# Side-chain replacements in a minibinder against dephospho-CoA kinase

Target, dephospho-CoA kinase from Bacilli: MKLGLKRDEVRLVQYLPEWRAEFARVKEEILSETGLGANRIEHIGSTSIVGIKAKPIIDIVVGVDDFRRVTEELFTAFRNIGFLRLRVERPEEIVLAKFTDDTYEVKTHFIHLTNYKGELWEDLIFFRDYLNQHPHVKAAYEKLKCDYTAQSSTGITQYTNHKEAFVKDIYAKRKSS

Starting minibinder, 66 residues: MAARRLSFEEFVRAIEAKNGVPDGDGEAIAAGRRRYHRRVRDELLAAFREHLAGKPFNPERRDPSF

Predicted complex (target, then binder):
Amino acid sequence: MKLGLKRDEVRLVQYLPEWRAEFARVKEEILSETGLGANRIEHIGSTSIVGIKAKPIIDIVVGVDDFRRVTEELFTAFRNIGFLRLRVERPEEIVLAKFTDDTYEVKTHFIHLTNYKGELWEDLIFFRDYLNQHPHVKAAYEKLKCDYTAQSSTGITQYTNHKEAFVKDIYAKRKSS
Amino acid sequence: MAARRLSFEEFVRAIEAKNGVPDGDGEAIAAGRRRYHRRVRDELLAAFREHLAGKPFNPERRDPSF
């Protein structure tokens, strides 16, 4: 199993059951280092959707009571298991990443630190669960990613735009149920 | 076309956010960021020149995790 993408790299690989095992390994590290409840740590993103091609990066959501009030103690705990807070401003989360080395070229894992059972948490879990339970939607998502990747020379931004629209449509289903 | 022109410092911060570089004031992290910027310097300067010329730049876009 080889994880990681460079900035602006758009590459999809075949689904690997080992992604689930890698998540479990990191979850144990988080539990041991932070003392968070197991229910606050979930596998999300494309590698949590069984049987489809995905970018070889493990996405993890970690839920806390108020992500805006997280202390340095928690960030130190994440650093101890190789996760560094990123210089990115997002209204609903703090993003951390694990890198292959100190060049910071290649990220292998993301932690999305957000409010437990907040809107982003619910959307991320819903996206995973909905696609895993709706084979036609899952196939459409995979086709969208594969078609765009095969034809795109513009890199990650254009790919992200198309994926973002699909994802937002799925999130809207959570609210209309 | 109506996009606000960023200072170089603001532009670097926007690119850092887009590329997802580590945050923090520890010397090891700060040194790593300096090495990263030196490695991508020409690409960064070319992108900044495009921004000043009014070319589209979307600093709010996320990394590929979404």

The site centred on two target segments, Leu84 to Arg90 and Phe99 to Lys107, together with the nearby Arg7. This surface mixed charged loop residues with nonpolar and aromatic side chains. The starting binder approached it with two helices, the loop between them and a C-terminal tail.

All structures and outcomes described here were predicted computationally, and none was measured in an experiment. Each candidate was built from, and compared with, the current lead, meaning the best design up to that point.

## 1. Arg33Gln

Arg33, in the binder's second helix, lay against target Arg87 although both are positively charged. The predicted verdict on Arg33Gln was strongly detrimental, and the starting design remained the current lead. The candidate could not be placed reliably on the target, so its contacts were unknown. The arginine pairing may have contributed more than it cost in repulsion.

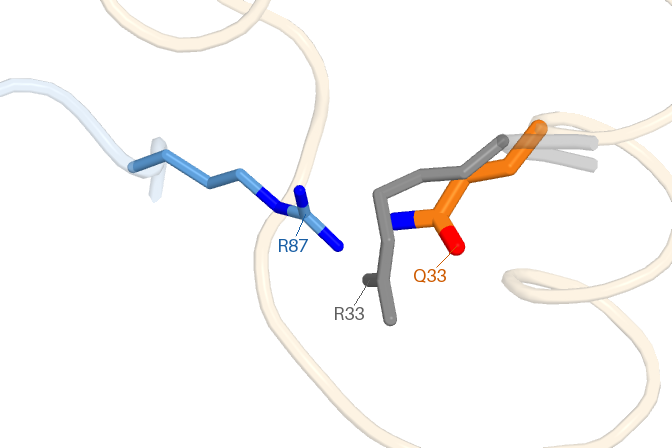
Arg33Gln beside target Arg87, with the old side chain gray, the new one orange and the target blue. In every panel, a dashed line is a polar contact in that particular model; the text follows the consensus of the predictions, so the two can differ.

## 2. Val40His

Val40, also in the second helix, only grazed target Arg7 and Glu105. With Val40His, predicted affinity improved greatly, and the candidate became the current lead.

His40 hydrogen-bonded to both target residues and rested against Glu105, as binder Tyr36 now did too. A longer, polar side chain probably suited this charged patch better than valine, outweighing losses that included the salt bridge from binder Lys18 to target Asp8.

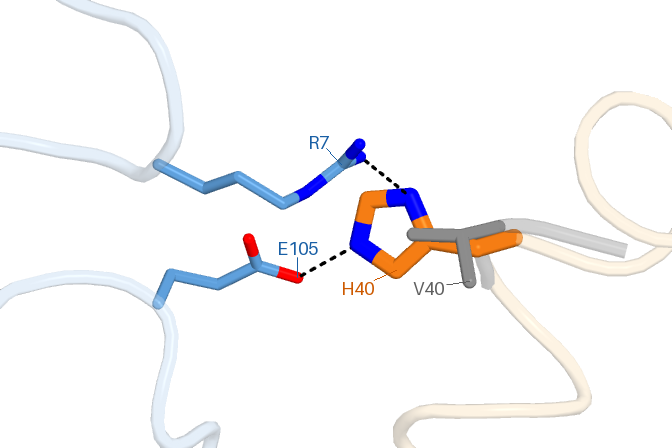
Val40His with target Arg7 and Glu105.

## 3. Glu16Asp/Arg61Phe

Glu16, in the binder's first helix, formed a salt bridge with target Arg87, and Arg61, in the tail, formed one with target Glu164. The prediction flagged Glu16Asp/Arg61Phe as an affinity gain, and both replacements were carried forward.

Asp16 preserved the bridge to Arg87, while Phe61 settled against target Val88 and Phe110. Burial of the aromatic ring was a plausible source of the gain, but neither replacement was examined alone.

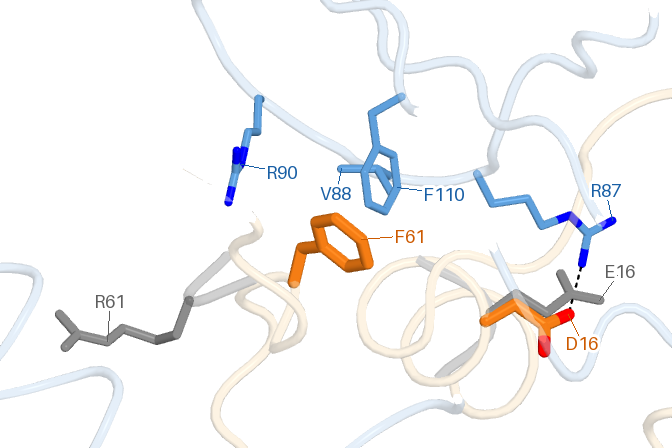
Glu16Asp/Arg61Phe with target Arg87, Val88, Arg90 and Phe110, the old binder superposed on the new pose.

## 4. Ile29Glu/Arg33Val

In the second helix, Ile29 lightly contacted target Arg79, Leu84 and Tyr104, and Arg33 adjoined target Arg87. With Ile29Glu/Arg33Val introduced, the current lead was expected to remain by far the better binder.

The candidate adopted another pose, in which Glu29 skimmed target Val88 and Arg90, and Val33 scarcely reached Val88. Losing the arginine pairing, placing a charge near a nonpolar patch, or both could have displaced it.

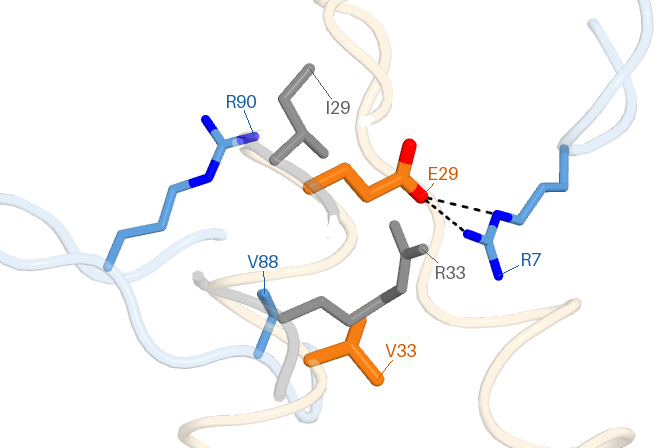
Ile29Glu/Arg33Val with target Arg7, Val88 and Arg90, the old binder superposed on the new pose.

## 5. His40Tyr

Binder His40 lay against target Glu105 and hydrogen-bonded to it. His40Tyr seemed to leave predicted affinity intact, and histidine was retained.

Tyr40 reproduced both interactions and also leaned on target Arg7, although binder Tyr36 lost its contact with Glu105. Either hydrogen-bonding ring apparently met the needs of this position.

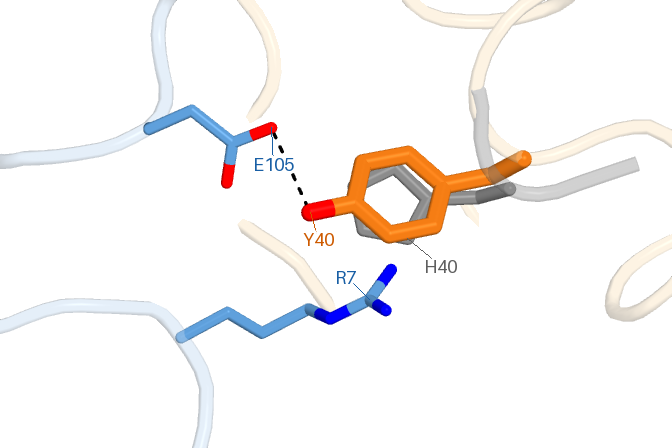
His40Tyr with target Arg7 and Glu105.

## 6. Val21Asp/Phe66Leu

Val21, in the binder's connecting loop, shared a backbone hydrogen bond with target Arg87. The terminal Phe66 contacted target Gly45 and Leu124, and its backbone bonded to target Lys163. Val21Asp/Phe66Leu was judged highly detrimental to computed binding and was set aside.

No dependable pose emerged. Aspartate may have disturbed the loop, or leucine may have filled the terminal site less well, and the two effects could not be separated.

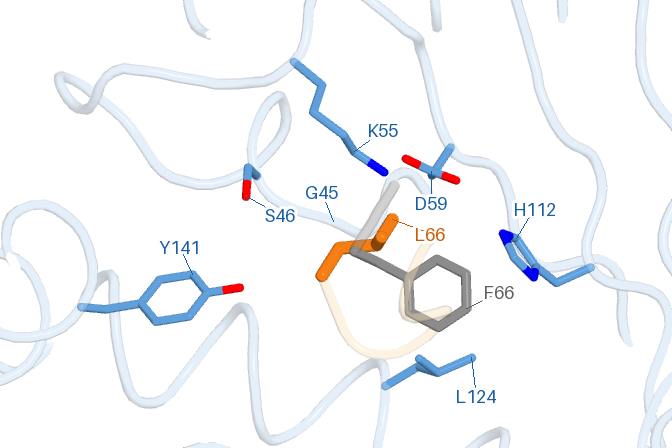
Phe66Leu amid target residues including Gly45, Ser46, His112 and Leu124.

## 7. Arg33Lys

Arg33Lys kept the positive charge of the binder residue facing target Arg87 but changed its shape. Predicted affinity declined steeply from that of the current lead, which was kept.

Lys33 no longer lay against Arg87 and only brushed target Tyr104. Charge alone was evidently insufficient. The flat guanidinium groups of two arginines can stack, and lysine's compact amine probably could not reproduce that arrangement.

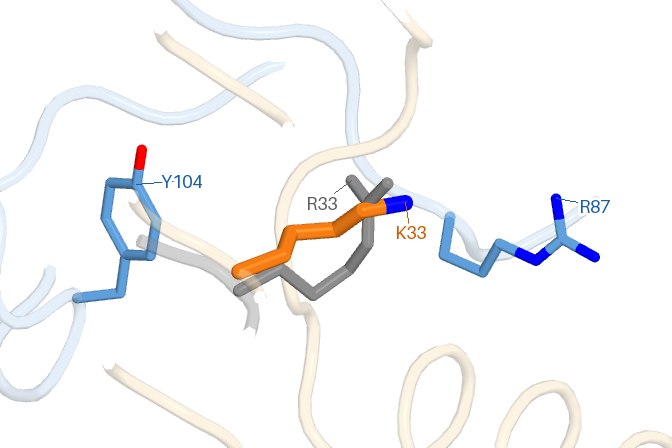
Arg33Lys with target Arg87 and Tyr104.

## 8. Ala28Thr

Ala28, early in the second helix, made marginal contact with target Tyr104. Ala28Thr was flagged as making little difference to modelled affinity and was not adopted. Thr28 remained just as peripheral, suggesting that its added hydroxyl and methyl groups found nothing useful to engage.

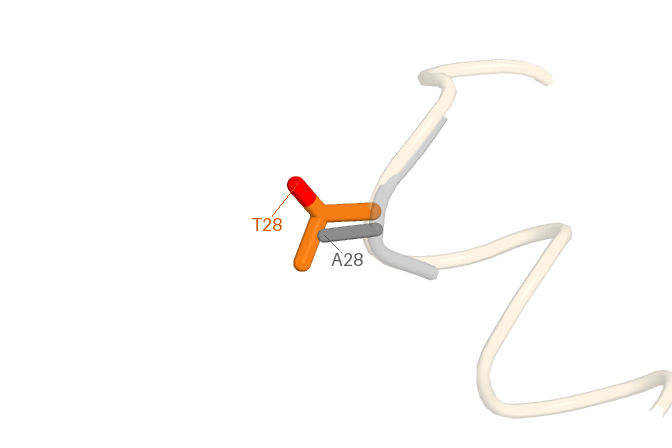
Ala28Thr, with no target residue near enough to be drawn.

## 9. Ala28Leu/Arg35Lys

Binder Ala28 sat at the fringe of target Tyr104, while Arg35, further along the same helix, formed a salt bridge with target Asp102. If Ala28Leu/Arg35Lys went ahead, the prediction indicated, the current lead would be much the stronger binder, so neither was kept.

Leu28 gained no substantial contact, and Lys35 lost the bridge, merely grazing target Thr103. That loss was the likelier cause, although a penalty from the bulkier leucine could not be excluded.

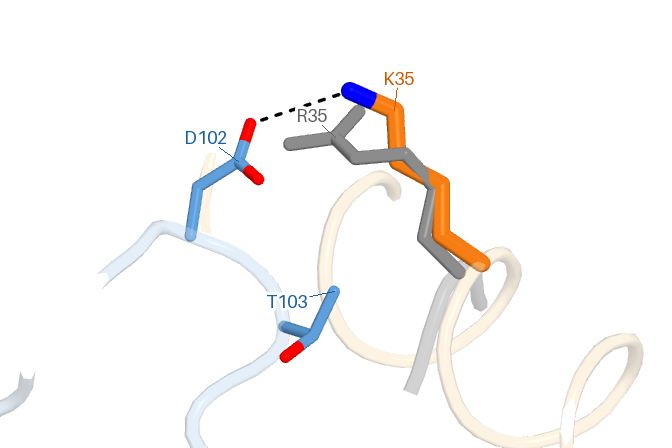
Arg35Lys with target Asp102 and Thr103, the old binder superposed on the new pose.

## 10. Arg62Met

In the current lead, tail residue Arg62 formed a salt bridge with target Asp8. Arg62Met appeared to preserve computed affinity, and arginine stayed.

Met62 rested on target Ile156, and binder His40 regained a hydrogen bond to target Arg7 that had been lost in candidate 3. These contacts may have roughly compensated for the missing salt bridge.

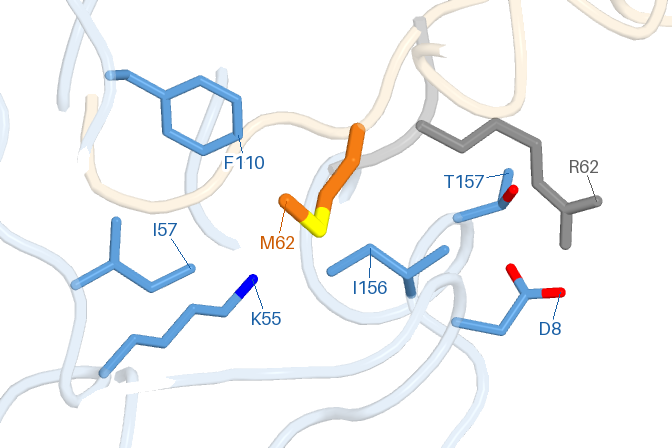
Arg62Met amid target residues including Asp8, Ile156 and Thr157.

## 11. Ala17Arg/Arg39Lys

Ala17, in the first helix, was in slight contact with target Arg87 and Val88. Arg39, in the second, lay across target Thr103 and Glu105, hydrogen-bonding to the former's backbone and forming a salt bridge with the latter. The computed verdict on Ala17Arg/Arg39Lys was severely detrimental, and the pair was dropped.

Arg17 gained a salt bridge with target Glu89, and Lys39 kept the one with Glu105 but lost hold of Thr103. Arginine's ability to engage both neighbours may have mattered, though the larger side chain at position 17 could also have been responsible.

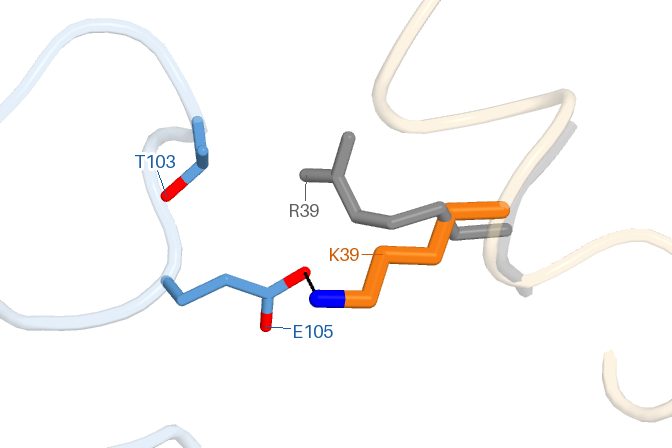
Arg39Lys with target Thr103 and Glu105.

## 12. Phe66Tyr

Phe66Tyr added a hydroxyl to the binder's last residue, which touched target Gly45, Leu124 and Lys163. Predicted affinity showed no real departure from the current lead, and phenylalanine was retained.

Tyr66 lay against target Leu124 and Phe127, and its backbone bonded to target Ser46 instead of Lys163. The site seemed to accommodate either aromatic ring.

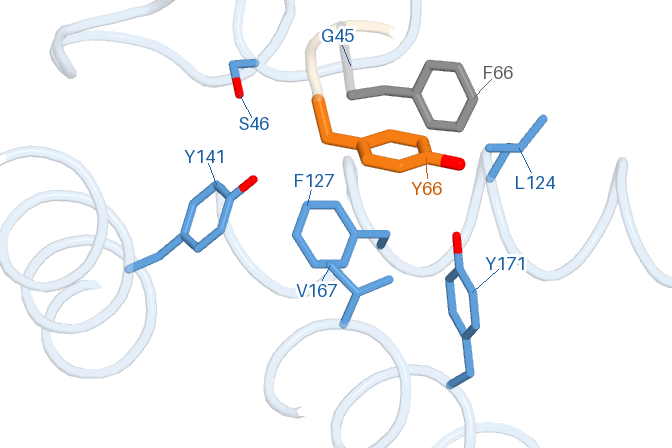
Phe66Tyr amid target residues including Gly45, Ser46, Leu124 and Phe127.

## 13. Asn19Glu/Pro22Asp

Asn19, ending the first helix, contacted target Arg7 and bonded through its backbone to target Lys107. Pro22, in the connecting loop, nestled among target Leu84, Phe99 and Tyr104. Asn19Glu/Pro22Asp was flagged for a large predicted affinity loss and went no further.

The candidate's position on the target was too uncertain to assign contacts. Exchanging a rigid, nonpolar ring for a carboxylate at a hydrophobic patch was probably costly, but Glu19 may have contributed.

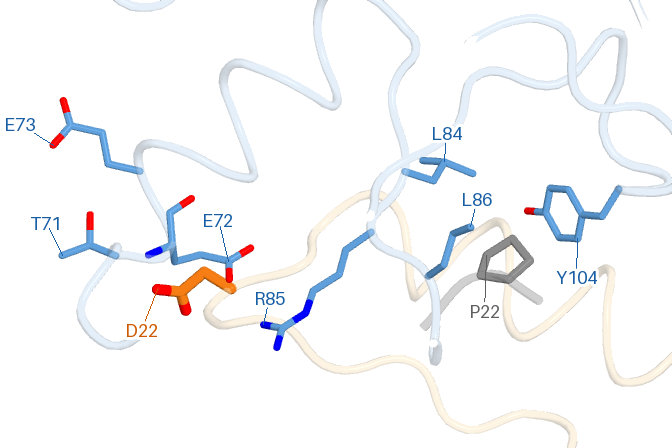
Pro22Asp with target residues including Leu84, Arg85 and Tyr104, the candidate superposed on the earlier design's pose.

## 14. Ile15Trp

Ile15, in the first helix, had no consistent contact with the target. With Ile15Trp in place, the current lead was predicted to be outperformed as a binder, and the candidate succeeded it.

Trp15 itself only skimmed target Arg7. However, binder Asn19 and His40 both gained hydrogen bonds to that arginine, and binder Ser65 paired its backbone with that of target Ser46. The benefit may therefore have been indirect, with the large indole helping to organise the residues around Arg7.

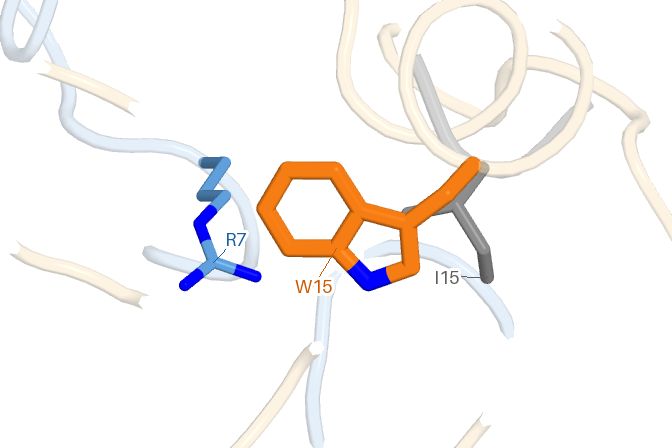
Ile15Trp with target Arg7.

## 15. Arg33Met

Binder Arg33 still lay against target Arg87. Arg33Met, which offered a long but uncharged side chain, seemed to diminish predicted affinity and was not kept.

Met33 contacted target Tyr104 instead, while binder Arg13 and Asp23 lost their packing against target Arg87 and Arg85, respectively. Removing the like charge again failed to help, consistent with a specific role for arginine stacking.

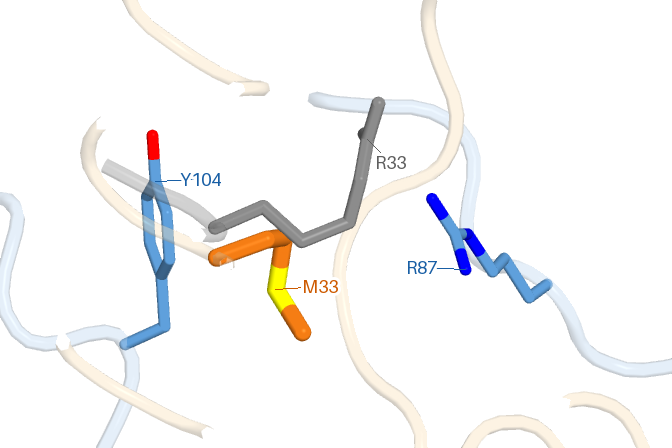
Arg33Met with target Arg87 and Tyr104.

## 16. Tyr36Phe/Arg62Ile

Tyr36, in the second helix, hydrogen-bonded to target Arg7 and lay against target Tyr104 and Glu105. Binder Arg62 by now contacted target Ile156 and Thr157 and formed a salt bridge with Glu164. Tyr36Phe/Arg62Ile was judged inconsequential for predicted binding, and the current lead stood.

Phe36 touched the same target residues without the hydrogen bond, and Ile62 lay along target Ile156, Thr157 and Thr160. Added packing may have offset the lost polar interactions.

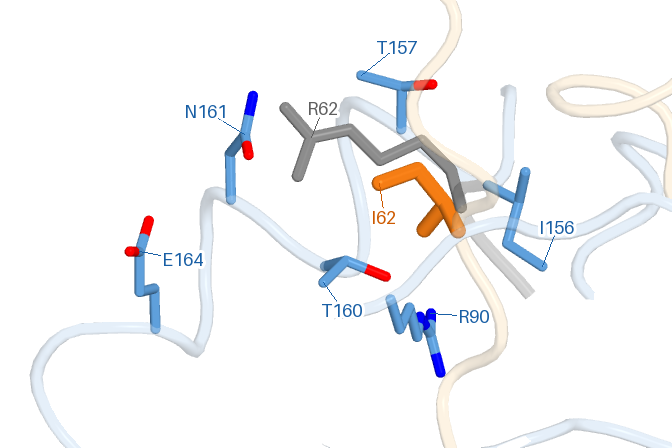
Arg62Ile amid target residues including Ile156, Thr157, Thr160 and Glu164.

## 17. Tyr36Phe

Tyr36Phe alone removed the hydroxyl through which binder Tyr36 bonded to target Arg7. Modelled affinity did not depart appreciably from the current lead, and tyrosine was retained.

Phe36 stayed against target Tyr104 and Glu105, suggesting that the hydroxyl was dispensable. This also implied that Arg62Ile had been close to neutral in the preceding candidate.

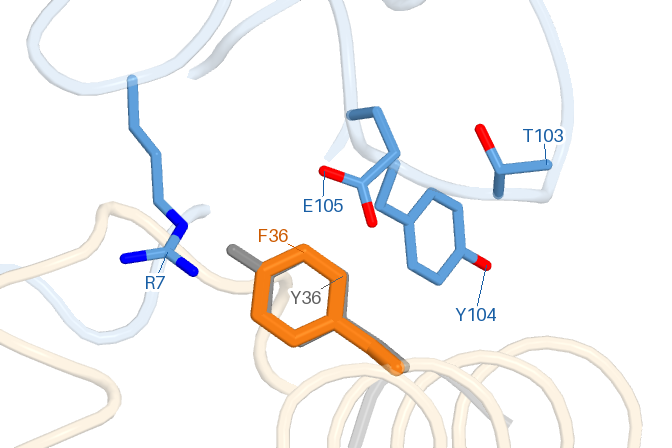
Tyr36Phe with target Arg7, Thr103, Tyr104 and Glu105.

## Final design

The best design overall was candidate 14, which carried Ile15Trp/Glu16Asp/Val40His/Arg61Phe. It was predicted to bind far better than the starting design, and its interface was modelled with confidence.

Final sequence: MAARRLSFEEFVRAWDAKNGVPDGDGEAIAAGRRRYHRRHRDELLAAFREHLAGKPFNPEFRDPSF

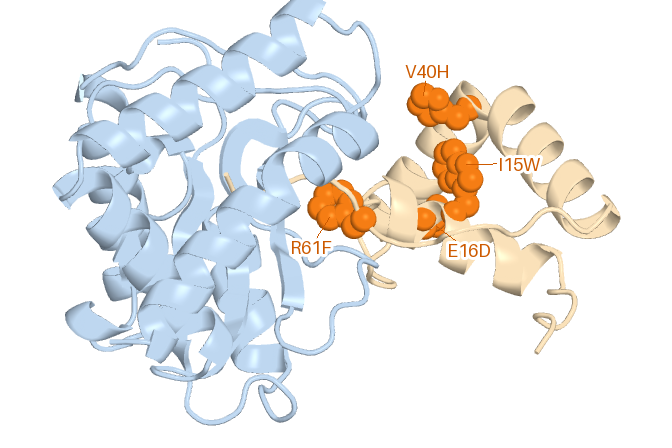
The final complex, with the target pale blue, the binder pale orange and side chains that differ from the start as orange spheres.

## What the predictions favored

Around target Arg87, the predictions favored arginine at binder position 33, where glutamine, lysine and methionine each fared worse. Binder Asp16 and Asp23 formed salt bridges with Arg87 and probably eased the repulsion. The connecting loop added backbone hydrogen bonds from positions 21 and 23, and set Pro22 against target Leu84, Phe99 and Tyr104.

Along target Asp102 to Glu105 and Arg7, the preferred binders had arginines at 35 and 39, an aromatic ring at 36 and a hydrogen-bonding ring at 40, where histidine far surpassed valine and tyrosine matched histidine. Tryptophan at 15 helped despite little direct contact.

In the tail, the favored designs placed Phe61, introduced together with Asp16, against target Val88 and Phe110, and phenylalanine or tyrosine at 66 against target Leu124 and Phe127. Position 62 tolerated arginine or a nonpolar side chain.

The predictions argued most directly against replacing Arg33 merely because it faced a like charge. They also disfavored candidates with lysine at 35 or 39, acidic residues at 19, 21, 22 or 29, arginine at 17, or leucine at 28 or 66, although each of these was examined only alongside another replacement.